Side-chain swaps in a minibinder against a nuclear transport factor 2 family protein

The target is a nuclear transport factor 2 family protein from Flavobacteriaceae.

Target sequence: MKYTLFLLTLLCILTGCTQQEATSKETVTAYYKAVAEGNYKEMSRLISDSITITAGDYVMPFNKESYYEQFKWDSVFKPSYKVVSIESDSEQVIATVAVSSLRFAFLKNNPLTCSHKIYFHEGKITKLEEITCKDVNWDVWQQERDSLVAWTARNHPELDNFINDLSMKGAIKYKKAVALYVGRGGE

Starting binder sequence: MVDVEKIKNIGDLQEAVEEAEKDGDRDILRRLLEKLKKIAKNALNPHIHDFASNLADTVEKILAK

Co-folded model of the target and the binder:
């Protein structure tokens, strides 16, 4: 008997694994909903006290406070999140998310669509592993950013150092610099 | 001697640049610069890209002095 229907009975025997996969997908869905709504309180409930973002060989470790600072920084640019897919991968989840924002639009990489492998500890998100970003163009991103920084330093020095300021105040200065830079064409 | 090639925590890269600048260690700064350029070129996350690219620019300014 190789009836895939008896895999339903085997699925019942593996109910713990299947239930964990469904719960993990629900957690990731709720996470991106919270992020998209700017709901830090709900986002914070769904993550571990320590959360890491990894990309290739490199890691950015966070606690809840530092993760909140990055969330606030990002929020200034009014991001929208479109969940393209959520798939189970063993105990992890792979989510593909298209992010649009004022910053990504300015940097000519909008939307930025990336896939993330999401890891759990005691039912909470503990790691986001970046897998791939579709059609990202870092050369154009860097060119637009460098032009903005140079122009702002010459024309609006009161906004200086915005590019390295990872606080919400730094993001507000960045957004203001973009608005001024875009409007410069009438002069 | 700092083992630049084994640094994986992005925050440790910032600290390594700050310490190497304080010590005047231009060889460490050059190795950090090359590592940061590779991180930026191969980044799969916009925050990692910008962190590495911005820090590389800082190191270039330090080395130009």

All structures and binding outcomes described here come from computational prediction, and none has been measured.

The first design puts methionine in place of the binder's Leu44, valine in place of Pro46, asparagine in place of Ile48 and tyrosine in place of His49. On the target, Leu44 touches Glu130, Pro46 nestles among Phe104, Leu112, Trp138 and Trp141, Ile48 meets Met60, and His49 lies against both tryptophans. The result is a large loss of predicted affinity. The variant cannot be placed reliably on the target, so there are no new contacts to read and no single swap to blame. The starting binder remains the incumbent, the best design so far.

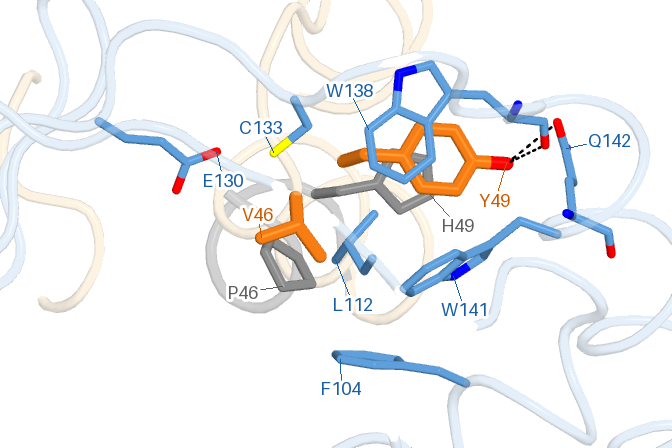
Valine in place of Pro46 and tyrosine in place of His49 near the target's Phe104, Leu112, Trp138 and Trp141, with old side chains gray, new ones orange and target residues blue. Here and below, any dashes link polar atoms that lie close in one sampled model; only those that persist from model to model count as bonds in the text.

Tyrosine in place of His49 is next tried alone, changing the third-helix ring that rests on the target's Trp138 and Trp141. It renders the binder much less potent in prediction. Tyr49 keeps both tryptophan contacts and hydrogen bonds to the target's Gln142 and Trp138 backbone. However, the binder's Ala43 stops packing against Trp138, and its Ser53 loses a bond to Gln142. The larger ring probably unsettles its neighbours.

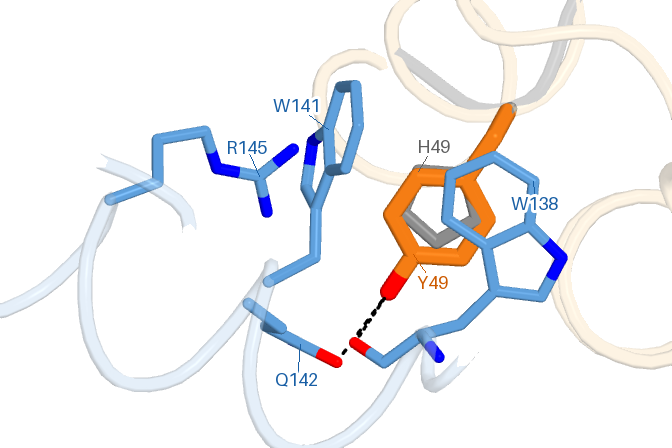
Tyrosine in place of His49, with the target's Trp138, Trp141, Gln142 and Arg145.

Another design has valine in place of Ile39, valine in place of Ala43, isoleucine in place of Leu44 and leucine in place of Pro46. The original residues touch, respectively, the target's Tyr58, Trp138, Glu130 and the cluster of Phe104, Leu112, Trp138 and Trp141. Applied together, the swaps are predicted to be strongly detrimental to binding. Val39 stays on Tyr58 and Ile44 reaches the target's Cys133, but Val43 leaves Trp138 for Tyr58, and Leu46 loses both tryptophans. Withdrawal from those rings is a plausible cause, though the swaps cannot be separated.

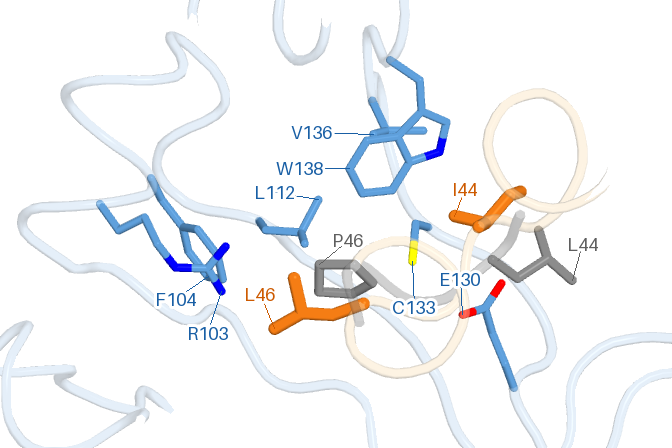
Isoleucine in place of Leu44 and leucine in place of Pro46, with the target's Phe104, Leu112, Glu130, Cys133 and Trp138.

Glutamate in place of Pro46 changes only the residue at the start of the third helix, amid the target's Phe104, Leu112, Trp138 and Trp141. This variant gains predicted affinity and becomes the incumbent. Glu46 retains those partners, and the binder's Leu44 now touches the target's Ala55. Glutamate's methylene groups can pack against rings, and its charge suits the amino end of a helix, which may help. Yet it also sits near the target's like-charged Asp74, so the contacts explain the gain only in part.

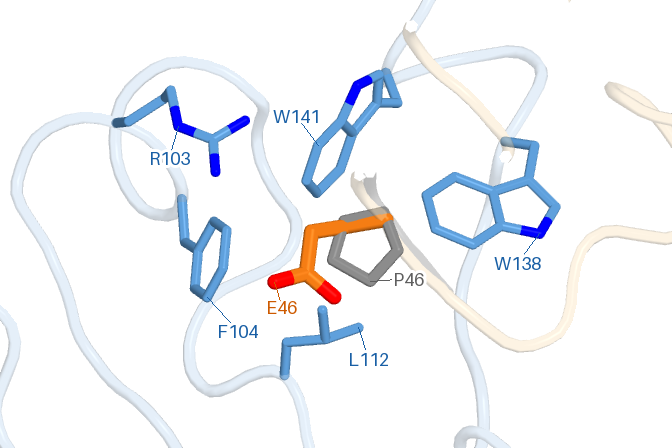
Glutamate in place of Pro46, with the target's Arg103, Phe104, Leu112, Trp138 and Trp141.

With Glu46 carried forward, a design adds arginine in place of Lys8, histidine in place of Asn9, valine in place of Ala40 and asparagine in place of Ser53. On the target, Lys8 pairs backbone to backbone with Val59, Asn9 touches Pro61, Ala40 grazes Trp138, and Ser53 hydrogen bonds to Gln142 and Arg145. The set renders the binder less potent in prediction. His9 shifts to Val59, and Asn53 merely rests against Arg145. The binder's Ile10, Ala43 and Leu44 lose packing with Tyr58, Trp138 and Ala55, respectively. These scattered losses may outweigh the additions, which include a salt bridge from Glu46 to the target's Arg103.

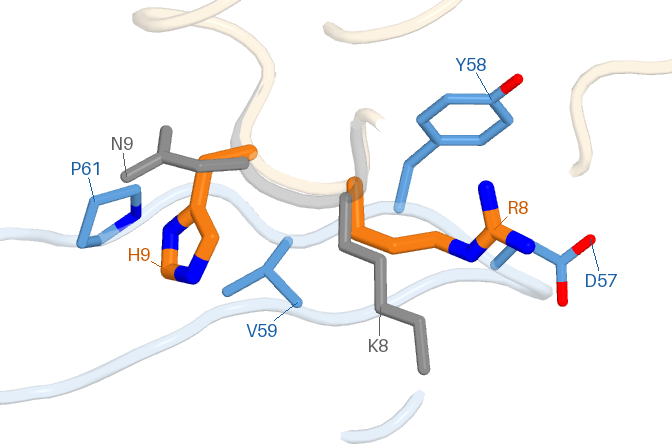
Arginine in place of Lys8 and histidine in place of Asn9, with the target's Asp57, Tyr58, Val59 and Pro61.

Arginine in place of Lys8 is then tested by itself, at the loop position whose backbone bonds to the target's Val59. Applied to this binder, it is predicted to be neutral for binding and is not kept. Arg8 preserves that bond and adds one to the backbone of the target's Asp57. The useful contact here probably belongs to the main chain, which either residue supplies.

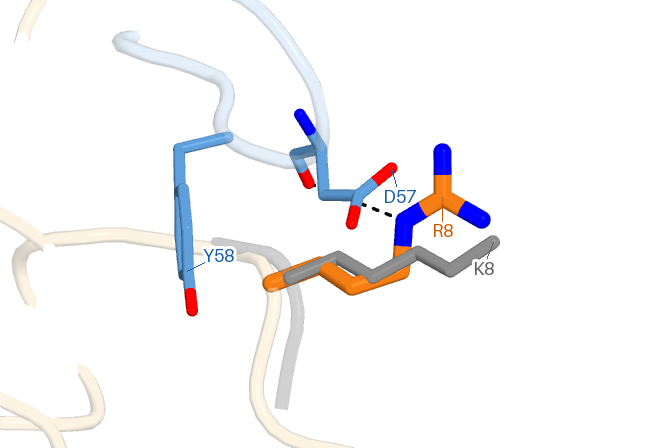
Arginine in place of Lys8, with the target's Asp57 and Tyr58.

Arginine in place of His47 alters a third-helix residue that lies against the target's Gln70 and Trp73 and hydrogen bonds to its Asp74. Predicted affinity falls. Arg47 forms a salt bridge with Asp74 and a hydrogen bond to Gln70, but it gives up Trp73 and brings positive charge close to the target's Arg103. A compact ring able both to pack and to hydrogen bond seems better suited to this spot.

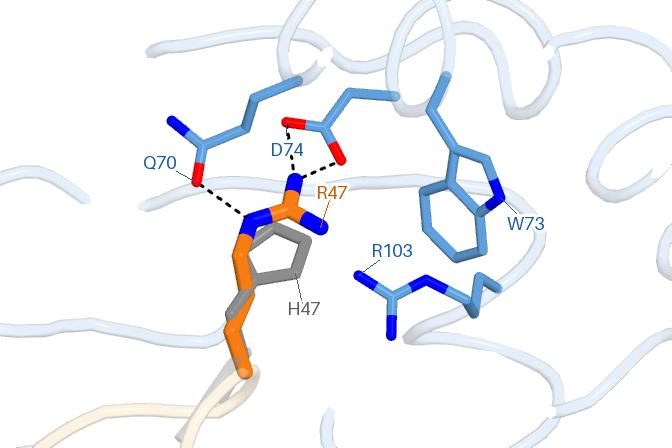
Arginine in place of His47, with the target's Gln70, Trp73, Asp74 and Arg103.

The next design combines tryptophan in place of Lys35, isoleucine in place of Glu46, glycine in place of His49 and aspartate in place of Ser53. Lys35 packs and hydrogen bonds with the target's Tyr58, Glu46 and His49 share its Trp138 and Trp141, and Ser53 bonds to its Gln142 and Arg145. The combination renders the binder far less potent in prediction, and no trustworthy bound arrangement emerges. Glycine removes a ring contact and tends to destabilize helices, but any of the swaps could contribute.

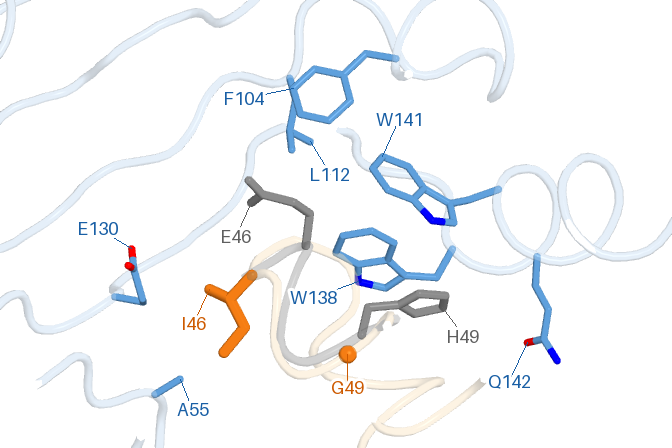
Isoleucine in place of Glu46 and glycine in place of His49, laid onto the incumbent's pose beside the target's Phe104, Leu112, Trp138 and Trp141.

Methionine in place of Ile39 changes a second-helix residue resting on the target's Tyr58. Applied to this incumbent, it is predicted to be detrimental. Met39 still touches Tyr58, and the binder's Ile48 joins it, but Ile10 and Lys35 no longer pack there, and Asn45 loses its hydrogen bond to the target's Glu130. With these particular neighbours, the longer side chain seems to rearrange the packing around the tyrosine unfavorably.

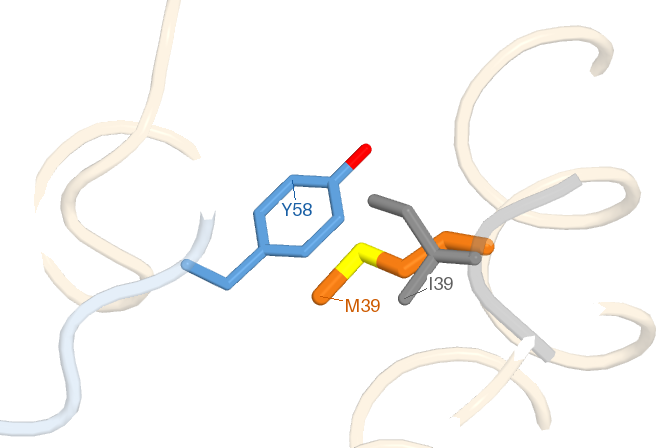
Methionine in place of Ile39, with the target's Tyr58.

Histidine in place of Asn45 affects the loop just before the third helix, where the asparagine touches and hydrogen bonds to the target's Glu130. The variant shows a large loss of predicted affinity. His45 contacts the target's Ile53, Met60 and Glu130, but the hydrogen bond is gone, and the binder's Ala43 and Leu44 lose packing with Trp138 and Ala55. The bulkier ring probably displaces a loop that the small amide holds in position.

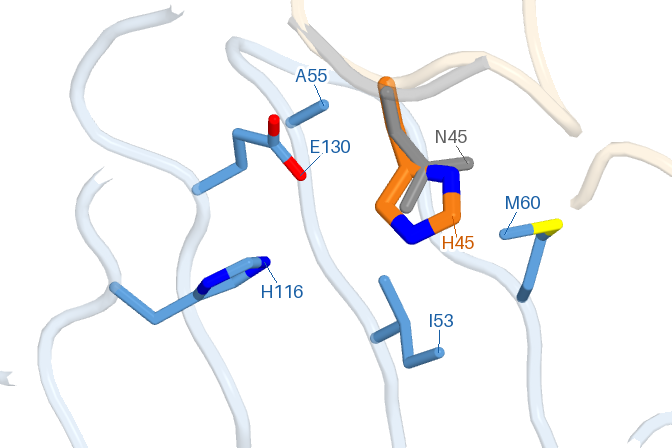
Histidine in place of Asn45, with the target's Ile53, Ala55, Met60 and Glu130.

Arginine in place of Ala40 lengthens a second-helix side chain that only brushes the target's Trp138. In prediction it renders the binder neither more nor less potent, and the incumbent stands. Arg40 makes just glancing contact with the target's Trp138 and Gln142, which suggests a position at the rim with room to spare.

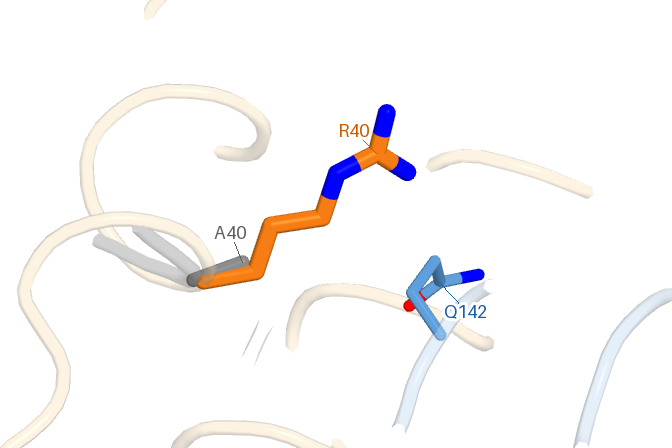
Arginine in place of Ala40, with the target's Gln142.

Alanine in place of Ser53 removes the third-helix hydroxyl that bonds to the target's Gln142 and Arg145. Applied to this binder, the swap is predicted to be neutral, so the incumbent is unchanged. Ala53 scarcely reaches either residue. The serine's bonds may be worth little because water can replace them, or alanine's preference for helices may offset their loss.

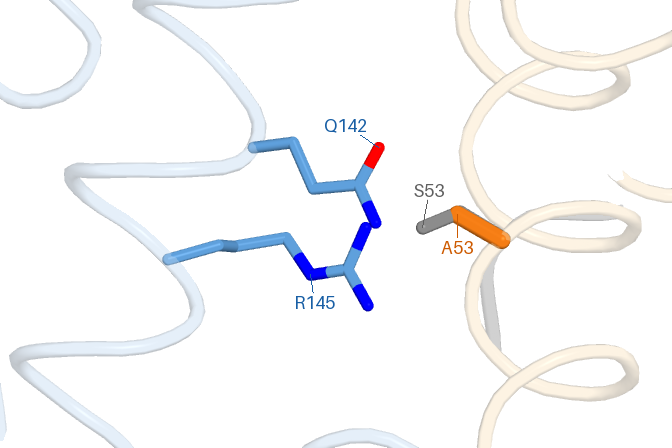
Alanine in place of Ser53, with the target's Gln142 and Arg145.

A further design has aspartate in place of Asn9, valine in place of Ile10, methionine in place of Ile39 and alanine in place of Ser53. On the target, Asn9 touches Pro61, while Ile10 packs with Tyr58 and Met60 and pairs with the Val59 backbone. Ile39 also meets Tyr58, and Ser53 bonds to Gln142 and Arg145. Predicted affinity rises, and all four swaps join Glu46 in the new incumbent.

Asp9 stays on Pro61, and Val10 keeps Met60 and the backbone bond while leaving Tyr58. That tyrosine now meets the binder's Leu13 as well as Met39, though it loses its hydrogen bond to Lys35. Since Met39 alone was unfavorable and Ala53 alone was neutral, the gain presumably involves position 9 or 10, or an interplay among the swaps. Perhaps the smaller valine makes room for methionine, but no design isolates that pairing.

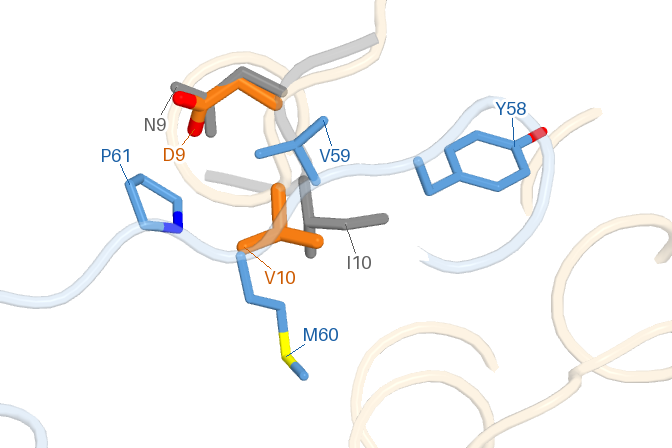
Valine in place of Ile10 and aspartate in place of Asn9, with the target's Tyr58, Val59, Met60 and Pro61.

Arginine in place of Lys8 returns on this incumbent, where the lysine touches the target's Asp57 as well as bonding to the Val59 backbone. In prediction it renders the binder neither more nor less potent, and lysine stays. Arg8 adds packing against Val59 and a bond to the backbone of the target's Asp57. Again the preserved main-chain pairing seems to matter more than the choice of side chain.

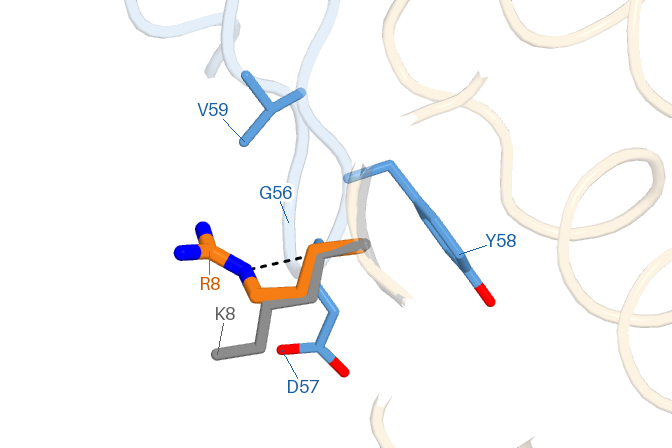
Arginine in place of Lys8, with the target's Gly56, Asp57, Tyr58 and Val59.

Arginine in place of His47 is also revisited, with the histidine now lying against the target's Met60, Gln70 and Trp73 and bonding to Asp74. Applied here, it is predicted to be strongly detrimental. Arg47 again gains a salt bridge to Asp74 and a bond to Gln70 while losing Trp73, and the binder's Leu44 slips off the target's Ile131. Both arginine variants lose Trp73, which suggests that the ring contact is worth more than the charge pair.

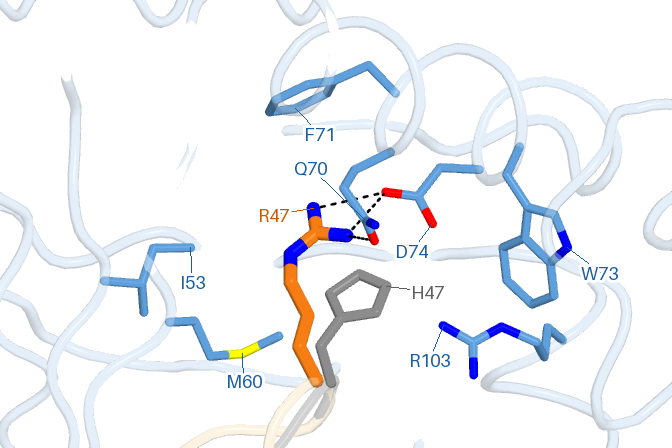
Arginine in place of His47, with the target's Met60, Gln70, Trp73 and Asp74.

Another design puts leucine in place of Ala40, lysine in place of Leu44, glutamine in place of Glu46 and valine in place of Ile48. On the target, Ala40 skims Trp138, Leu44 covers Ala55, Glu130 and Ile131, Glu46 sits among Phe104, Leu112, Trp138 and Trp141, and Ile48 meets Met60. Predicted affinity drops sharply. Leu40 reaches the target's Gln142, and Gln46 keeps its packing and bonds to the target's Arg103. But Lys44 abandons the leucine's partners, Val48 moves from Met60 to Tyr58, and the binder's Ala43 loses its backbone bond to Trp138. Lost nonpolar packing is a likely contributor, although no swap can be singled out.

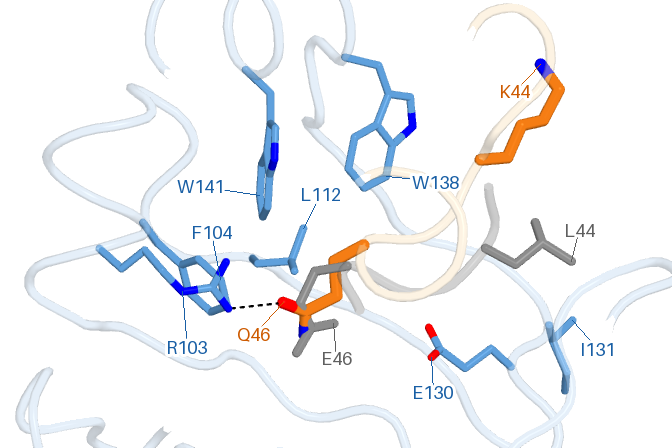
Glutamine in place of Glu46 and lysine in place of Leu44, with the target's Arg103, Phe104, Glu130, Ile131, Trp138 and Trp141.

The best design overall therefore carries Asp9, Val10, Met39, Glu46 and Ala53. It is predicted to bind better than the starting binder, and its interface is modelled with confidence.

Final binder sequence: MVDVEKIKDVGDLQEAVEEAEKDGDRDILRRLLEKLKKMAKNALNEHIHDFAANLADTVEKILAK

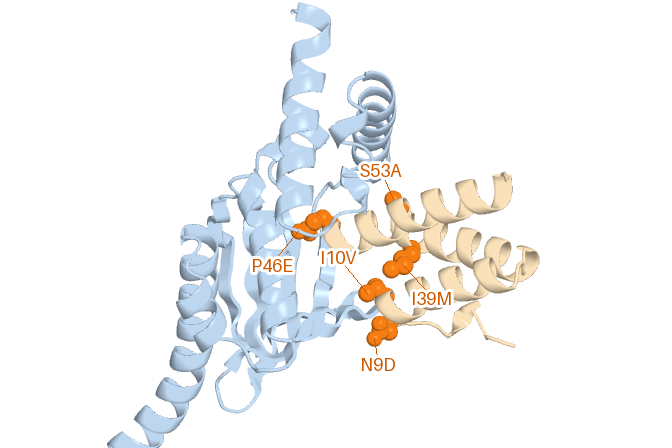
The whole final complex, with the target pale blue, the binder pale orange and the side chains that differ from the start as orange spheres.

The predictions favor a binder whose third helix and preceding loop fit closely around the target's aromatic residues. They prefer glutamate to proline at binder position 46, among the target's Phe104, Leu112, Trp138 and Trp141. They also favor histidine at 47 against Trp73 and Asp74, histidine at 49 against Trp138 and Trp141, and asparagine at 45 bonded to Glu130. A small residue at 43 and nonpolar ones at 44 and 48 appear suitable, though these change only in groups. The binder's Asp50 and Asp57 form salt bridges to the target's Arg103 and Arg145, and its Asn54 also bonds to Arg145, but their importance is untested.

At the target's strand from Tyr58 to Pro61, the predictions favor backbone pairing through binder positions 8 and 10, with nonpolar packing from 10, 13 and 39 that is best judged as a group. Positions 8, 40 and 53 tolerate the single swaps tried. The changes to avoid are histidine at 45, arginine at 47 and tyrosine at 49: each makes new contacts, yet disturbs existing ones and lowers predicted affinity.